The target is a STAS domain-containing protein from Gammaproteobacteria.

Target sequence: MPDSNAGRALYAEHQGTYVLKLVGDIRAPICATLDRFVESMFCDVKLRSILVDLSETQLIDSTALGLIAKIAVHTRKRFQEKPVIISTRPDITRILDSMGLEQVFDIVQEASVISHAMNEVPVERCVESSACQKVLEAHRVLMSLNEKNHETFKEVVAALEFDQFDDVMNSTPDCCGGDSENTSVLPGTHKHVG

Starting minibinder sequence: MRRRRFLEVLARTAKRKLRREFPDDVSAVIEKLERLLSDDDVTVEDFERLIDEIESDPELRPYRDVVRIFYPIFLIYEYIYPNNR

Folding the sequences together gives this model.
């Protein structure tokens, strides 16, 4: 699998209008980068409108869709408006519709009209436990969009929640040490050979 | 295993949606989905072949939209449950 097909995130900002462009394979590995950028965008006091350009997106998974949906949730809360998606590929547009994004975005099929130079979104690396949390959060957002999505994702979310709980139980077996409120790890320090 | 449970969740959810949306007999598409998702080594290419098969068969084509909902969800499976872990 060539790295040249890895997903890329580009952005431009002008007078509070943000364009976020996603190119290539937009799947879970890029999601820390996307989540960080979405957070920074909504911290910008000048933010006025958001356009998401998917015209060069070749594949998109449900984690990335959940992060895109997060943009709509925040835009609705802050501006009582829908952000815009550009989607020119029919297979991508059908995925957006099937996940209810047509109800929370204005989806348009215009060719990209962005003439400003775009910058790469700064890459964010993510530890494994943080990556699982971002996957879970993204699916919770999708689940919240409408009743059909709730039914589609409720068992997926439950399975992901169970996996995180199972990881915690397996990684911290000493129940007595945990009560000391200290992160000191005592089970290995109690090996009295005698 | 976590991989097996995830695939079972997808199969169960897809089966439930098909039965709810189509009062007719959906056994044929359900059998294909269960065969695909019962294989712990299922690949993205395997899922894509199922979608192509459904679109090319007039008796299966009515179910394509429901099956396609699960493709983006399936795509996360290799990331969250890598084989070399």
């Amino acid at each position: 699998m060539p790295d040249s097909n890895a997903g890329r995130a580009l952005y431009a900002e002008h007078q509070g209008t943000y364009v976020l462009k996603l190119v290539g394979d937009i799947r879970a590995p890029i999601c820390a980068t996307l989540d960080r950028f979405v957070e920074s965008m909504f911290c910008d006091v000048k933010l006025r409108s958001i356009l998401v350009d998917l015209s060069e997106t070749q594949l998109i998974d449900s984690t990335a869709l959940g992060l895109i949906a997060k943009i709509a949730v925040h835009t609705r809360k802050r501006f009582q408006e829908k952000p815009v998606i550009i989607s020119t590929r029919p297979d991508i547009t059908r995925i957006l519709d099937s996940m209810g994004l047509e109800q929370v975005f204005d989806i348009v099929q215009e060719a990209s009209v962005i003439s400003h130079a775009m910058n790469e979104v700064p890459v964010e690396r993510c530890v494994e436990s943080s990556a699982c949390q971002k996957v879970l959060e993204a699916h919770r957002v999708l689940m919240s969009l409408n009743e059909k999505n709730h039914e589609t994702f409720k068992e997926v979310v439950a399975a992901l929640e169970f996996d995180q709980f199972d990881d915690v139980m397996n990684s911290t077996p000493d129940c007595c040490g945990g009560d000391s409120e200290n992160t000191s790890v005592l089970p290995g320090t109690h090996k009295h050979v005698g | 295993m976590r991989r097996r449970r995830f695939l079972e969740v997808l199969a169960r959810t897809a089966k439930r949606k098909l039965r709810r949306e189509f009062p007719d007999d959906v056994s044929a598409v359900i059998e294909k989905l269960e065969r695909l998702l019962s294989d712990d080594d299922v690949t993205v290419e395997d899922f894509e072949r199922l979608i192509d098969e459904i679109e090319s068969d007039p008796e299966l084509r009515p179910y394509r939209d429901v099956v396609r909902i699960f493709y983006p969800i399936f795509l996360i499976y290799e990331y969250i449950y890598p084989n070399n872990r």

Nothing here was measured: every structure and outcome is a computed prediction.

## Candidate 1: Ile76

Carrying glutamine in place of Ile76, the binder was predicted to be weaker than the baseline, here the starting design. In the binder's fourth helix, Ile76 lay against target Asp61 and His139. Glutamine kept both and reached target Val135, while binder Tyr79 lost its contact with that valine. A polar amide is costly to bury without hydrogen bonds, which may explain why this spot favored isoleucine.

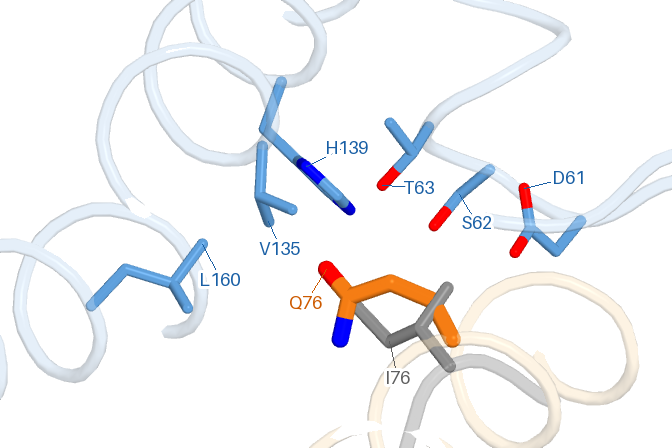
Glutamine (orange) in place of Ile76 (gray), with target residues including Asp61, Val135 and His139 in blue. Here and below, any dashes link polar atoms that lie close in one sampled model; a bond that most other predictions lack is treated as absent in the text.

## Candidate 2: Ile73 and Tyr81

The binder bearing leucine in place of Ile73 and phenylalanine in place of Tyr81 was modelled as engaging the target far less tightly than the baseline. Leucine preserved the fourth helix's contact with target Phe153 and added Val156. In the following loop, phenylalanine lacked tyrosine's hydroxyl, and the hydrogen bond to target Asp163 disappeared. Binder Arg2 also lost salt bridges to target Asp163 and Asp166. These polar losses are a plausible cause, though neither substitution was tested alone.

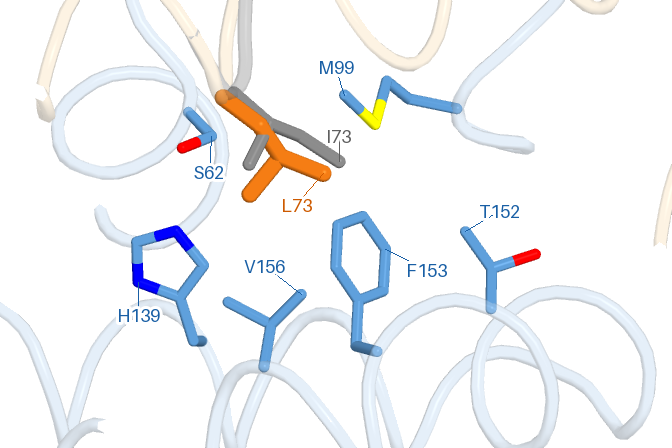
Leucine in place of Ile73, near target Thr152, Phe153 and Val156.

## Candidate 3: Pro72

The mutant with aspartate in place of Pro72 looked like a large improvement in the prediction, and became the baseline. Proline had touched target Asp61, Ile95 and Met99 and made a backbone hydrogen bond with Ser62. Aspartate kept only Asp61, an unlikely partner given their shared negative charge.

However, the binder shifted on the target. Its Asp65 formed a salt bridge with target Arg94, while its Arg68 no longer sat near that like charge. Binder Ile69 reached target Met99, and binder Lys17 took over from Thr13 against target Thr152, although binder Arg2 lost its bridge to target Asp166. Removing a proline may have relaxed the fourth helix into a better overall fit.

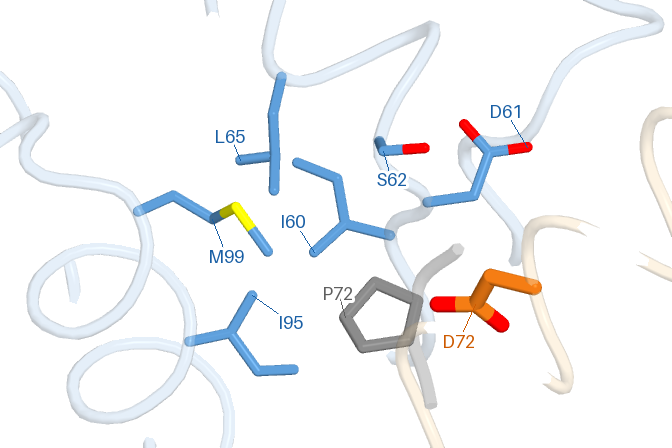
Aspartate in place of Pro72, with target Asp61, Ser62, Ile95 and Met99.

## Candidate 4: Leu75

Carrying phenylalanine in place of Leu75, the binder was predicted to be about as strong as the baseline. Leucine, in the fourth helix, only grazed target Arg27, whereas the larger ring rested against Arg27 and Pro29. Other contacts appeared, including a hydrogen bond from binder Tyr71 to target Arg27, but binder Tyr79 lost target Ala131. The extra contact brought no clear benefit, and leucine stayed.

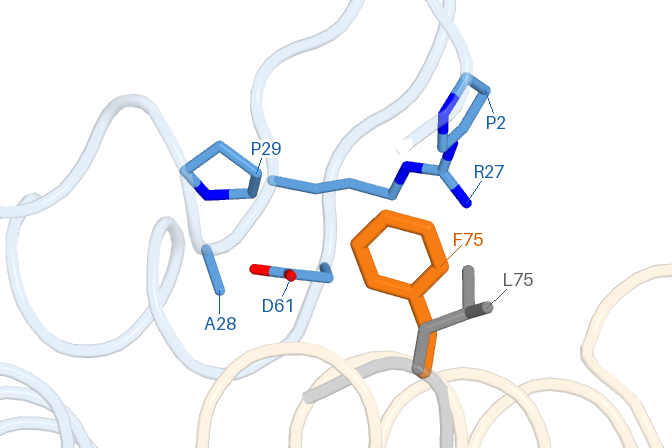
Phenylalanine in place of Leu75, beside target Arg27, Ala28 and Pro29.

## Candidate 5: Asp65 and Asp72

The binder bearing serine in place of Asp65 and arginine in place of Asp72 was expected to engage far less tightly than the baseline. It could not be placed reliably on the target, so its contacts are unknown. Serine removed the charge that had paired with target Arg94, and arginine put a long, positive side chain where aspartate had met target Asp61. Either could have disrupted the fourth helix's fit.

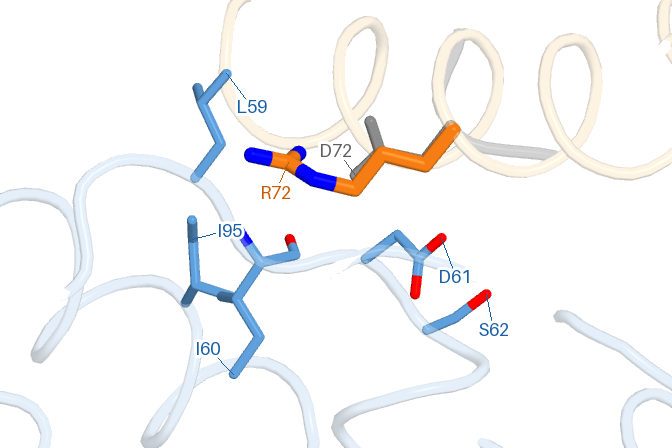
Arginine in place of Asp72, laid onto the earlier design's pose near target Asp61, Ser62 and Ile95.

## Candidate 6: Arg12

The mutant with methionine in place of Arg12 looked like a step backward in predicted binding. From the first helix, arginine had formed a salt bridge with target Glu155. Methionine still touched that glutamate but had no charge to offer, suggesting that the charge pairing mattered more than simply filling the space.

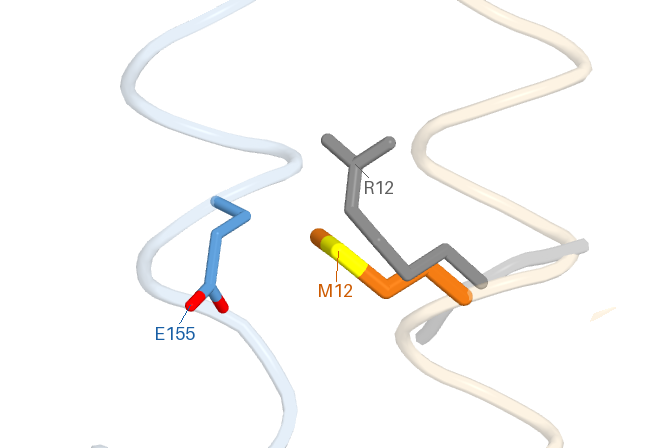
Methionine in place of Arg12, beside target Glu155.

## Candidate 7: Arg5 and Ile80

Carrying lysine in place of Arg5 and phenylalanine in place of Ile80, the binder was computed to be weaker than the baseline. Lysine, like arginine, only brushed target Phe162. At the end of the fourth helix, Ile80 had nestled among target Cys132, Val135 and Leu160. Phenylalanine gave up Leu160 and reached Glu128 and Ala131, while binder Tyr79 lost that alanine. The ring may have crowded its neighbor, although lysine's part cannot be separated out.

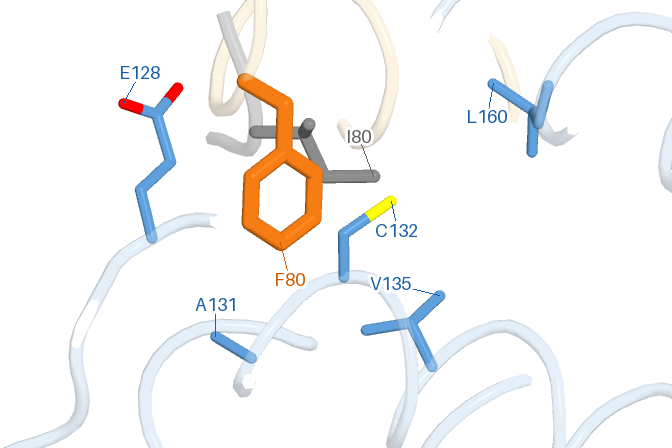
Phenylalanine in place of Ile80, among target Glu128, Ala131, Cys132, Val135 and Leu160.

## Candidate 8: Phe70 and Tyr79

The binder bearing valine in place of Phe70 and leucine in place of Tyr79 was predicted to hold the target less tightly than the baseline. Both substitutions removed rings from the fourth helix. Valine lost a faint contact with target Thr152. Tyrosine had covered target Ala28, Pro29 and Ala131, whereas leucine scarcely reached Ala28. Binder Tyr77 and Ile80 also lost hydrophobic contacts. Together, these losses apparently outweighed gains at binder Arg2, Phe6 and Arg16.

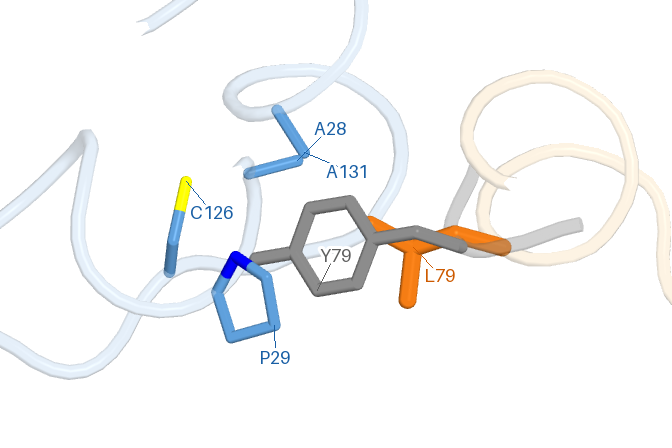
Leucine in place of Tyr79, near target Ala28, Pro29 and Ala131.

## Candidate 9: Arg2

The mutant with glutamine in place of Arg2 looked, as modelled, like a large step backward. In the binder's opening loop, arginine had leaned on target Asp163 and formed a salt bridge with Asp167. Neutral glutamine made no lasting contact, and binder Tyr77 lost target Leu160. This acidic stretch of the target seemed to reward a positive charge.

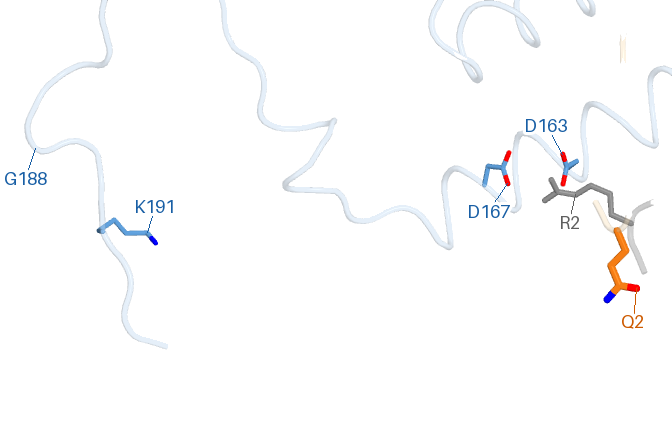
Glutamine in place of Arg2, with target Asp163 and Asp167.

## Candidate 10: Arg5 and Leu75

Carrying tyrosine in place of Arg5 and proline in place of Leu75, the binder was predicted to be far weaker than the baseline. Tyrosine traded a glancing contact with target Phe162 for packing against Ala159. Proline lost leucine's light touch on target Arg27, and binder Tyr77 parted from target Leu160. Proline cannot donate a backbone hydrogen bond and may have distorted the fourth helix, but it was not tested alone.

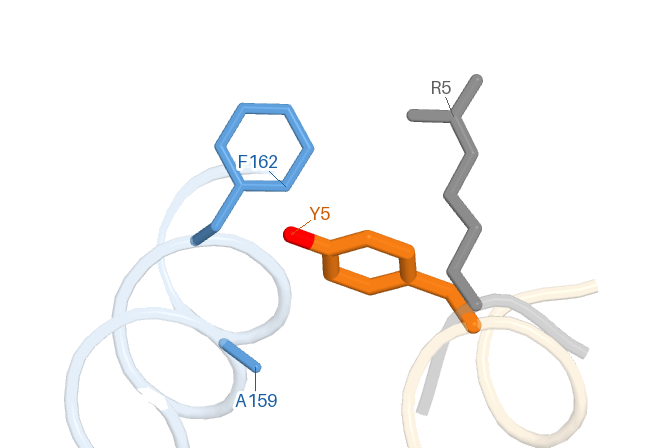
Tyrosine in place of Arg5, beside target Ala159 and Phe162.

## Candidate 11: Asn83

The binder bearing methionine in place of Asn83 was computed to engage about as tightly as the baseline. Neither side chain made a persistent target contact from the binder's closing loop, so the added hydrophobic surface presumably had nothing to settle against. Asparagine stayed.

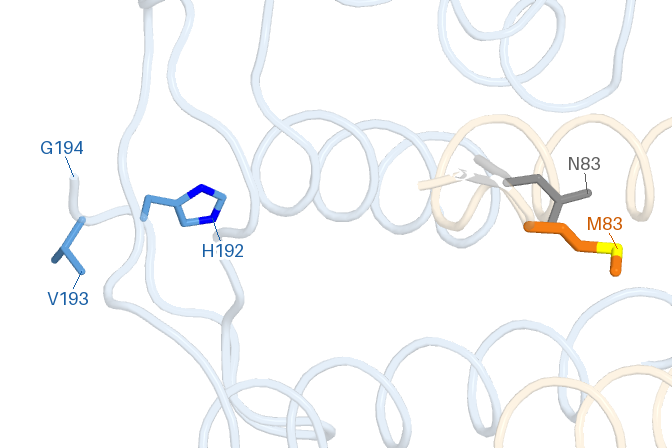
Methionine in place of Asn83, with target His192, Val193 and Gly194.

## Candidate 12: Thr13 and Glu48

The mutant with serine in place of Thr13 and aspartate in place of Glu48 looked like an improvement in predicted binding, and both substitutions entered the baseline. In the first helix, threonine had skimmed target Glu151, Thr152 and Glu155; serine skimmed Thr152, Glu155 and Val156. In the third helix, the shorter aspartate lost a contact with target Met1. Binder Arg16 gained a hydrogen bond to the backbone of target Glu151. That bond may have helped, but the contacts do not reveal which substitution was responsible.

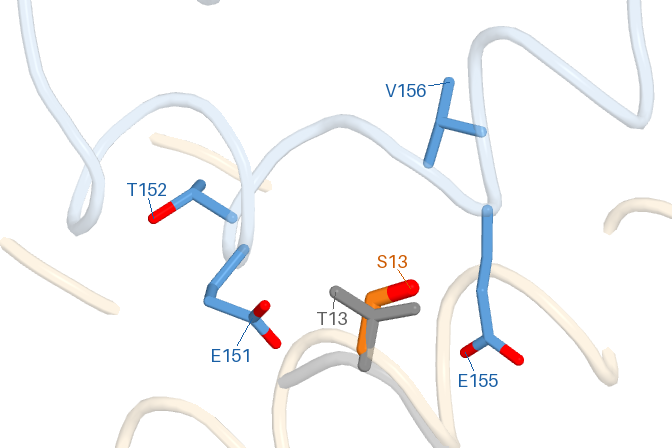
Serine in place of Thr13, near target Glu151, Thr152, Glu155 and Val156.

## Candidate 13: Met1 and Tyr79

Carrying glutamine in place of its own Met1 and arginine in place of Tyr79, the binder was expected to be weaker than the baseline. Position 1 had no stable target contact either way. Arginine retained target Pro29 but lost Ala28 and Ala131. Nearby, binder Ile76 traded target Asp61 for Ala28 and binder Ile80 lost target Val135, though binder Tyr81 gained a hydrogen bond to target Asp167. The nonpolar patch probably suited a ring better than a flexible, charged chain.

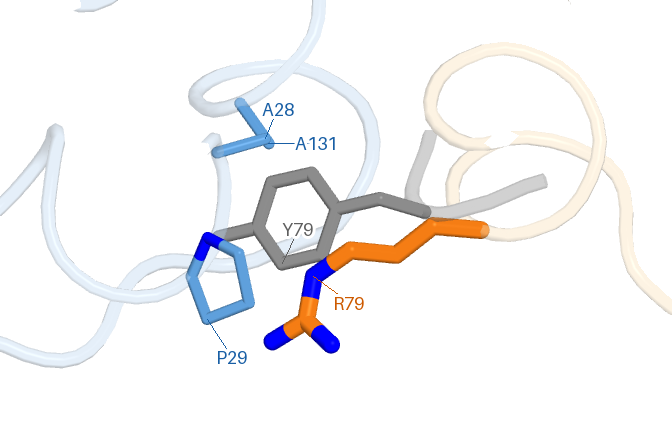
Arginine in place of Tyr79, beside target Ala28, Pro29 and Ala131.

## Candidate 14: Val9 and Arg64

The binder bearing asparagine in place of Val9 and glutamate in place of Arg64 was modelled as engaging less tightly than the baseline. Valine, in the first helix, had sat against target Glu155, Val156 and Ala159; polar asparagine lost Val156. Glutamate removed a like-charge pairing with target Arg94 but found no lasting partner. Binder Arg16 gained a salt bridge to target Glu151, while binder Ile69 lost target Phe153. Poorer hydrophobic packing may have outweighed the better charge pattern.

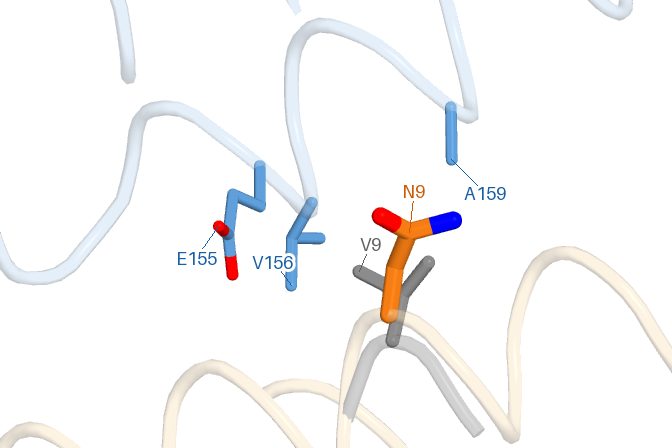
Asparagine in place of Val9, near target Glu155, Val156 and Ala159.

## Candidate 15: Arg64 and Phe70

The mutant with glutamate in place of Arg64 and serine in place of Phe70 looked like a major setback in the prediction. Glutamate only grazed target Arg94, and serine lost the ring's slight contact with target Thr152. Binder Ile69 moved from target Phe153 to Thr152, and binder Glu21 lost its salt bridge to target Lys148, though binder Phe6 gained target Val156. Phe70 may have supported the fourth helix's position, but it was never changed alone.

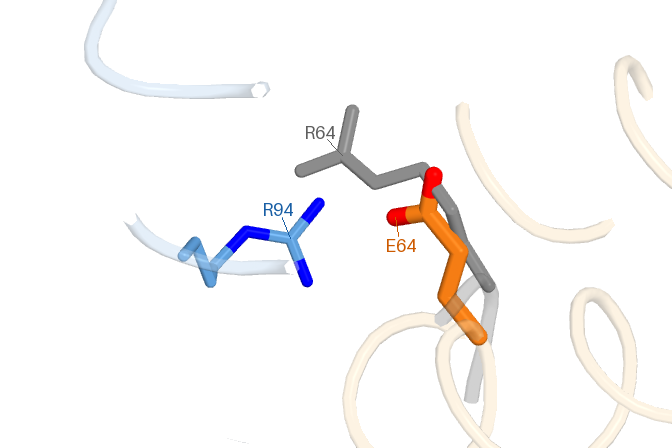
Glutamate in place of Arg64, beside target Arg94.

## Candidate 16: Ile80

Carrying leucine in place of Ile80, the binder was predicted to be little different from the baseline. Leucine kept target Cys132 and Val135 and added Ala131, while binder Glu21 lost its bridge to target Lys148. The site seemed to tolerate a differently branched hydrophobic chain of equal size. Isoleucine was retained.

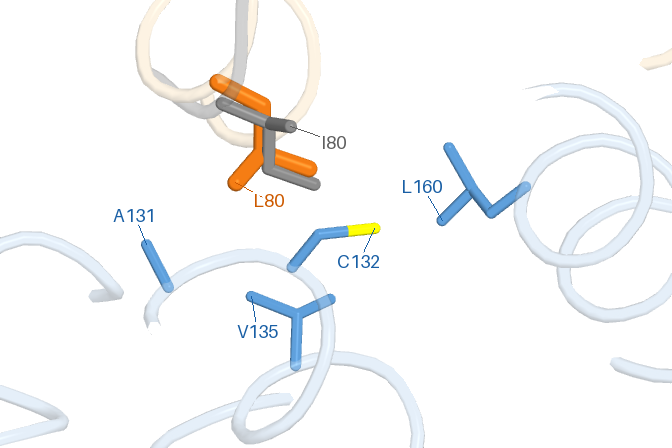
Leucine in place of Ile80, among target Ala131, Cys132, Val135 and Leu160.

## Candidate 17: Ile69

The binder bearing valine in place of Ile69 was expected to engage about as tightly as the baseline. Although a carbon smaller, valine still reached target Met99 and Phe153 from the fourth helix, which probably explains the tolerance. The baseline was unchanged.

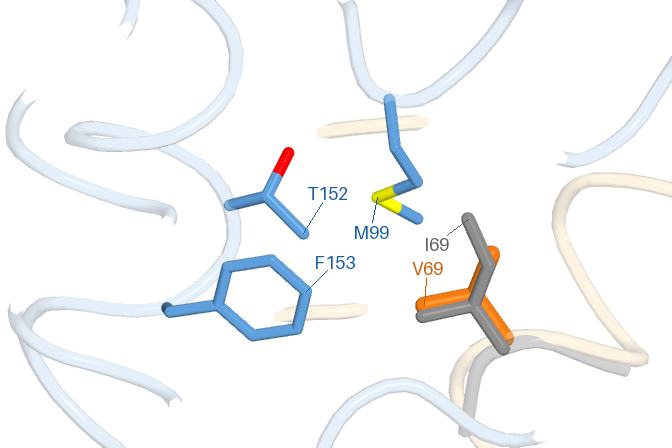
Valine in place of Ile69, near target Met99, Thr152 and Phe153.

## Candidate 18: Phe6

The mutant with isoleucine in place of Phe6 looked like a wash in the prediction and was not kept. In the first helix, phenylalanine had lightly touched target Val156 and Leu160; isoleucine just reached Ala159. Binder Val9 lost that alanine and binder Glu21 lost its bridge to target Lys148, apparently at little cost.

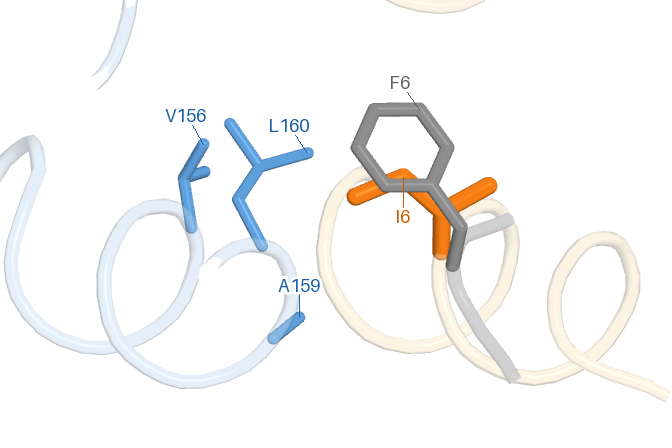
Isoleucine in place of Phe6, beside target Val156, Ala159 and Leu160.

## The final design

The best design was candidate 12, with serine in place of Thr13, aspartate in place of Glu48 and aspartate in place of Pro72. It was predicted to bind far better than the starting design, and its interface was modelled with confidence.

Final sequence: MRRRRFLEVLARSAKRKLRREFPDDVSAVIEKLERLLSDDDVTVEDFDRLIDEIESDPELRPYRDVVRIFYDIFLIYEYIYPNNR

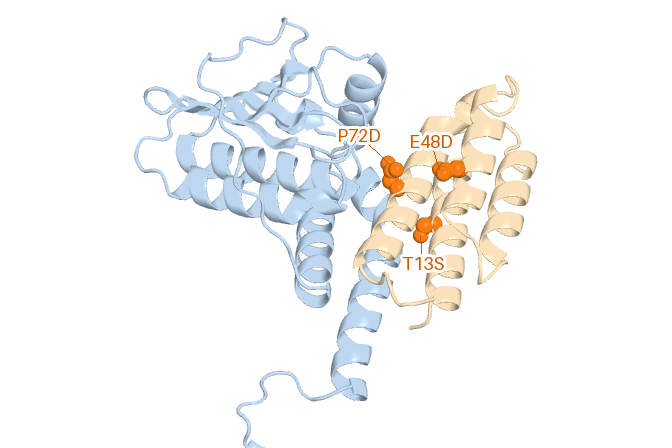
The final complex, with the target pale blue, the binder pale orange and side chains that differ from the start as orange spheres.

## What this target wants

The predictions favored a fourth helix presenting hydrophobic side chains: binder Ile69 and Ile73 around target Phe153, Ile76 and Ile80 around target Val135, Tyr77 on target Leu160, and Tyr79 across target Ala28, Pro29 and Ala131. From the first helix, Val9 covered target Val156. Valine at binder position 69, phenylalanine at 75 and leucine at 80 were tolerated.

Around this core, they favored complementary charges: binder Arg12 against target Glu155, and binder Asp65 against target Arg94. Binder Arg2 mattered greatly near target Asp163 and Asp167 when tested, although it was not among the final model's contacts.

They argued against proline in the fourth helix, most directly at position 72, where aspartate did far better, and against glutamine at 76 or neutral replacements for Arg2 and Arg12. Less certainly, because the substitutions came in pairs, they favored keeping binder Val9, Phe70, Tyr79 and Tyr81 and avoiding a bulky ring at position 80.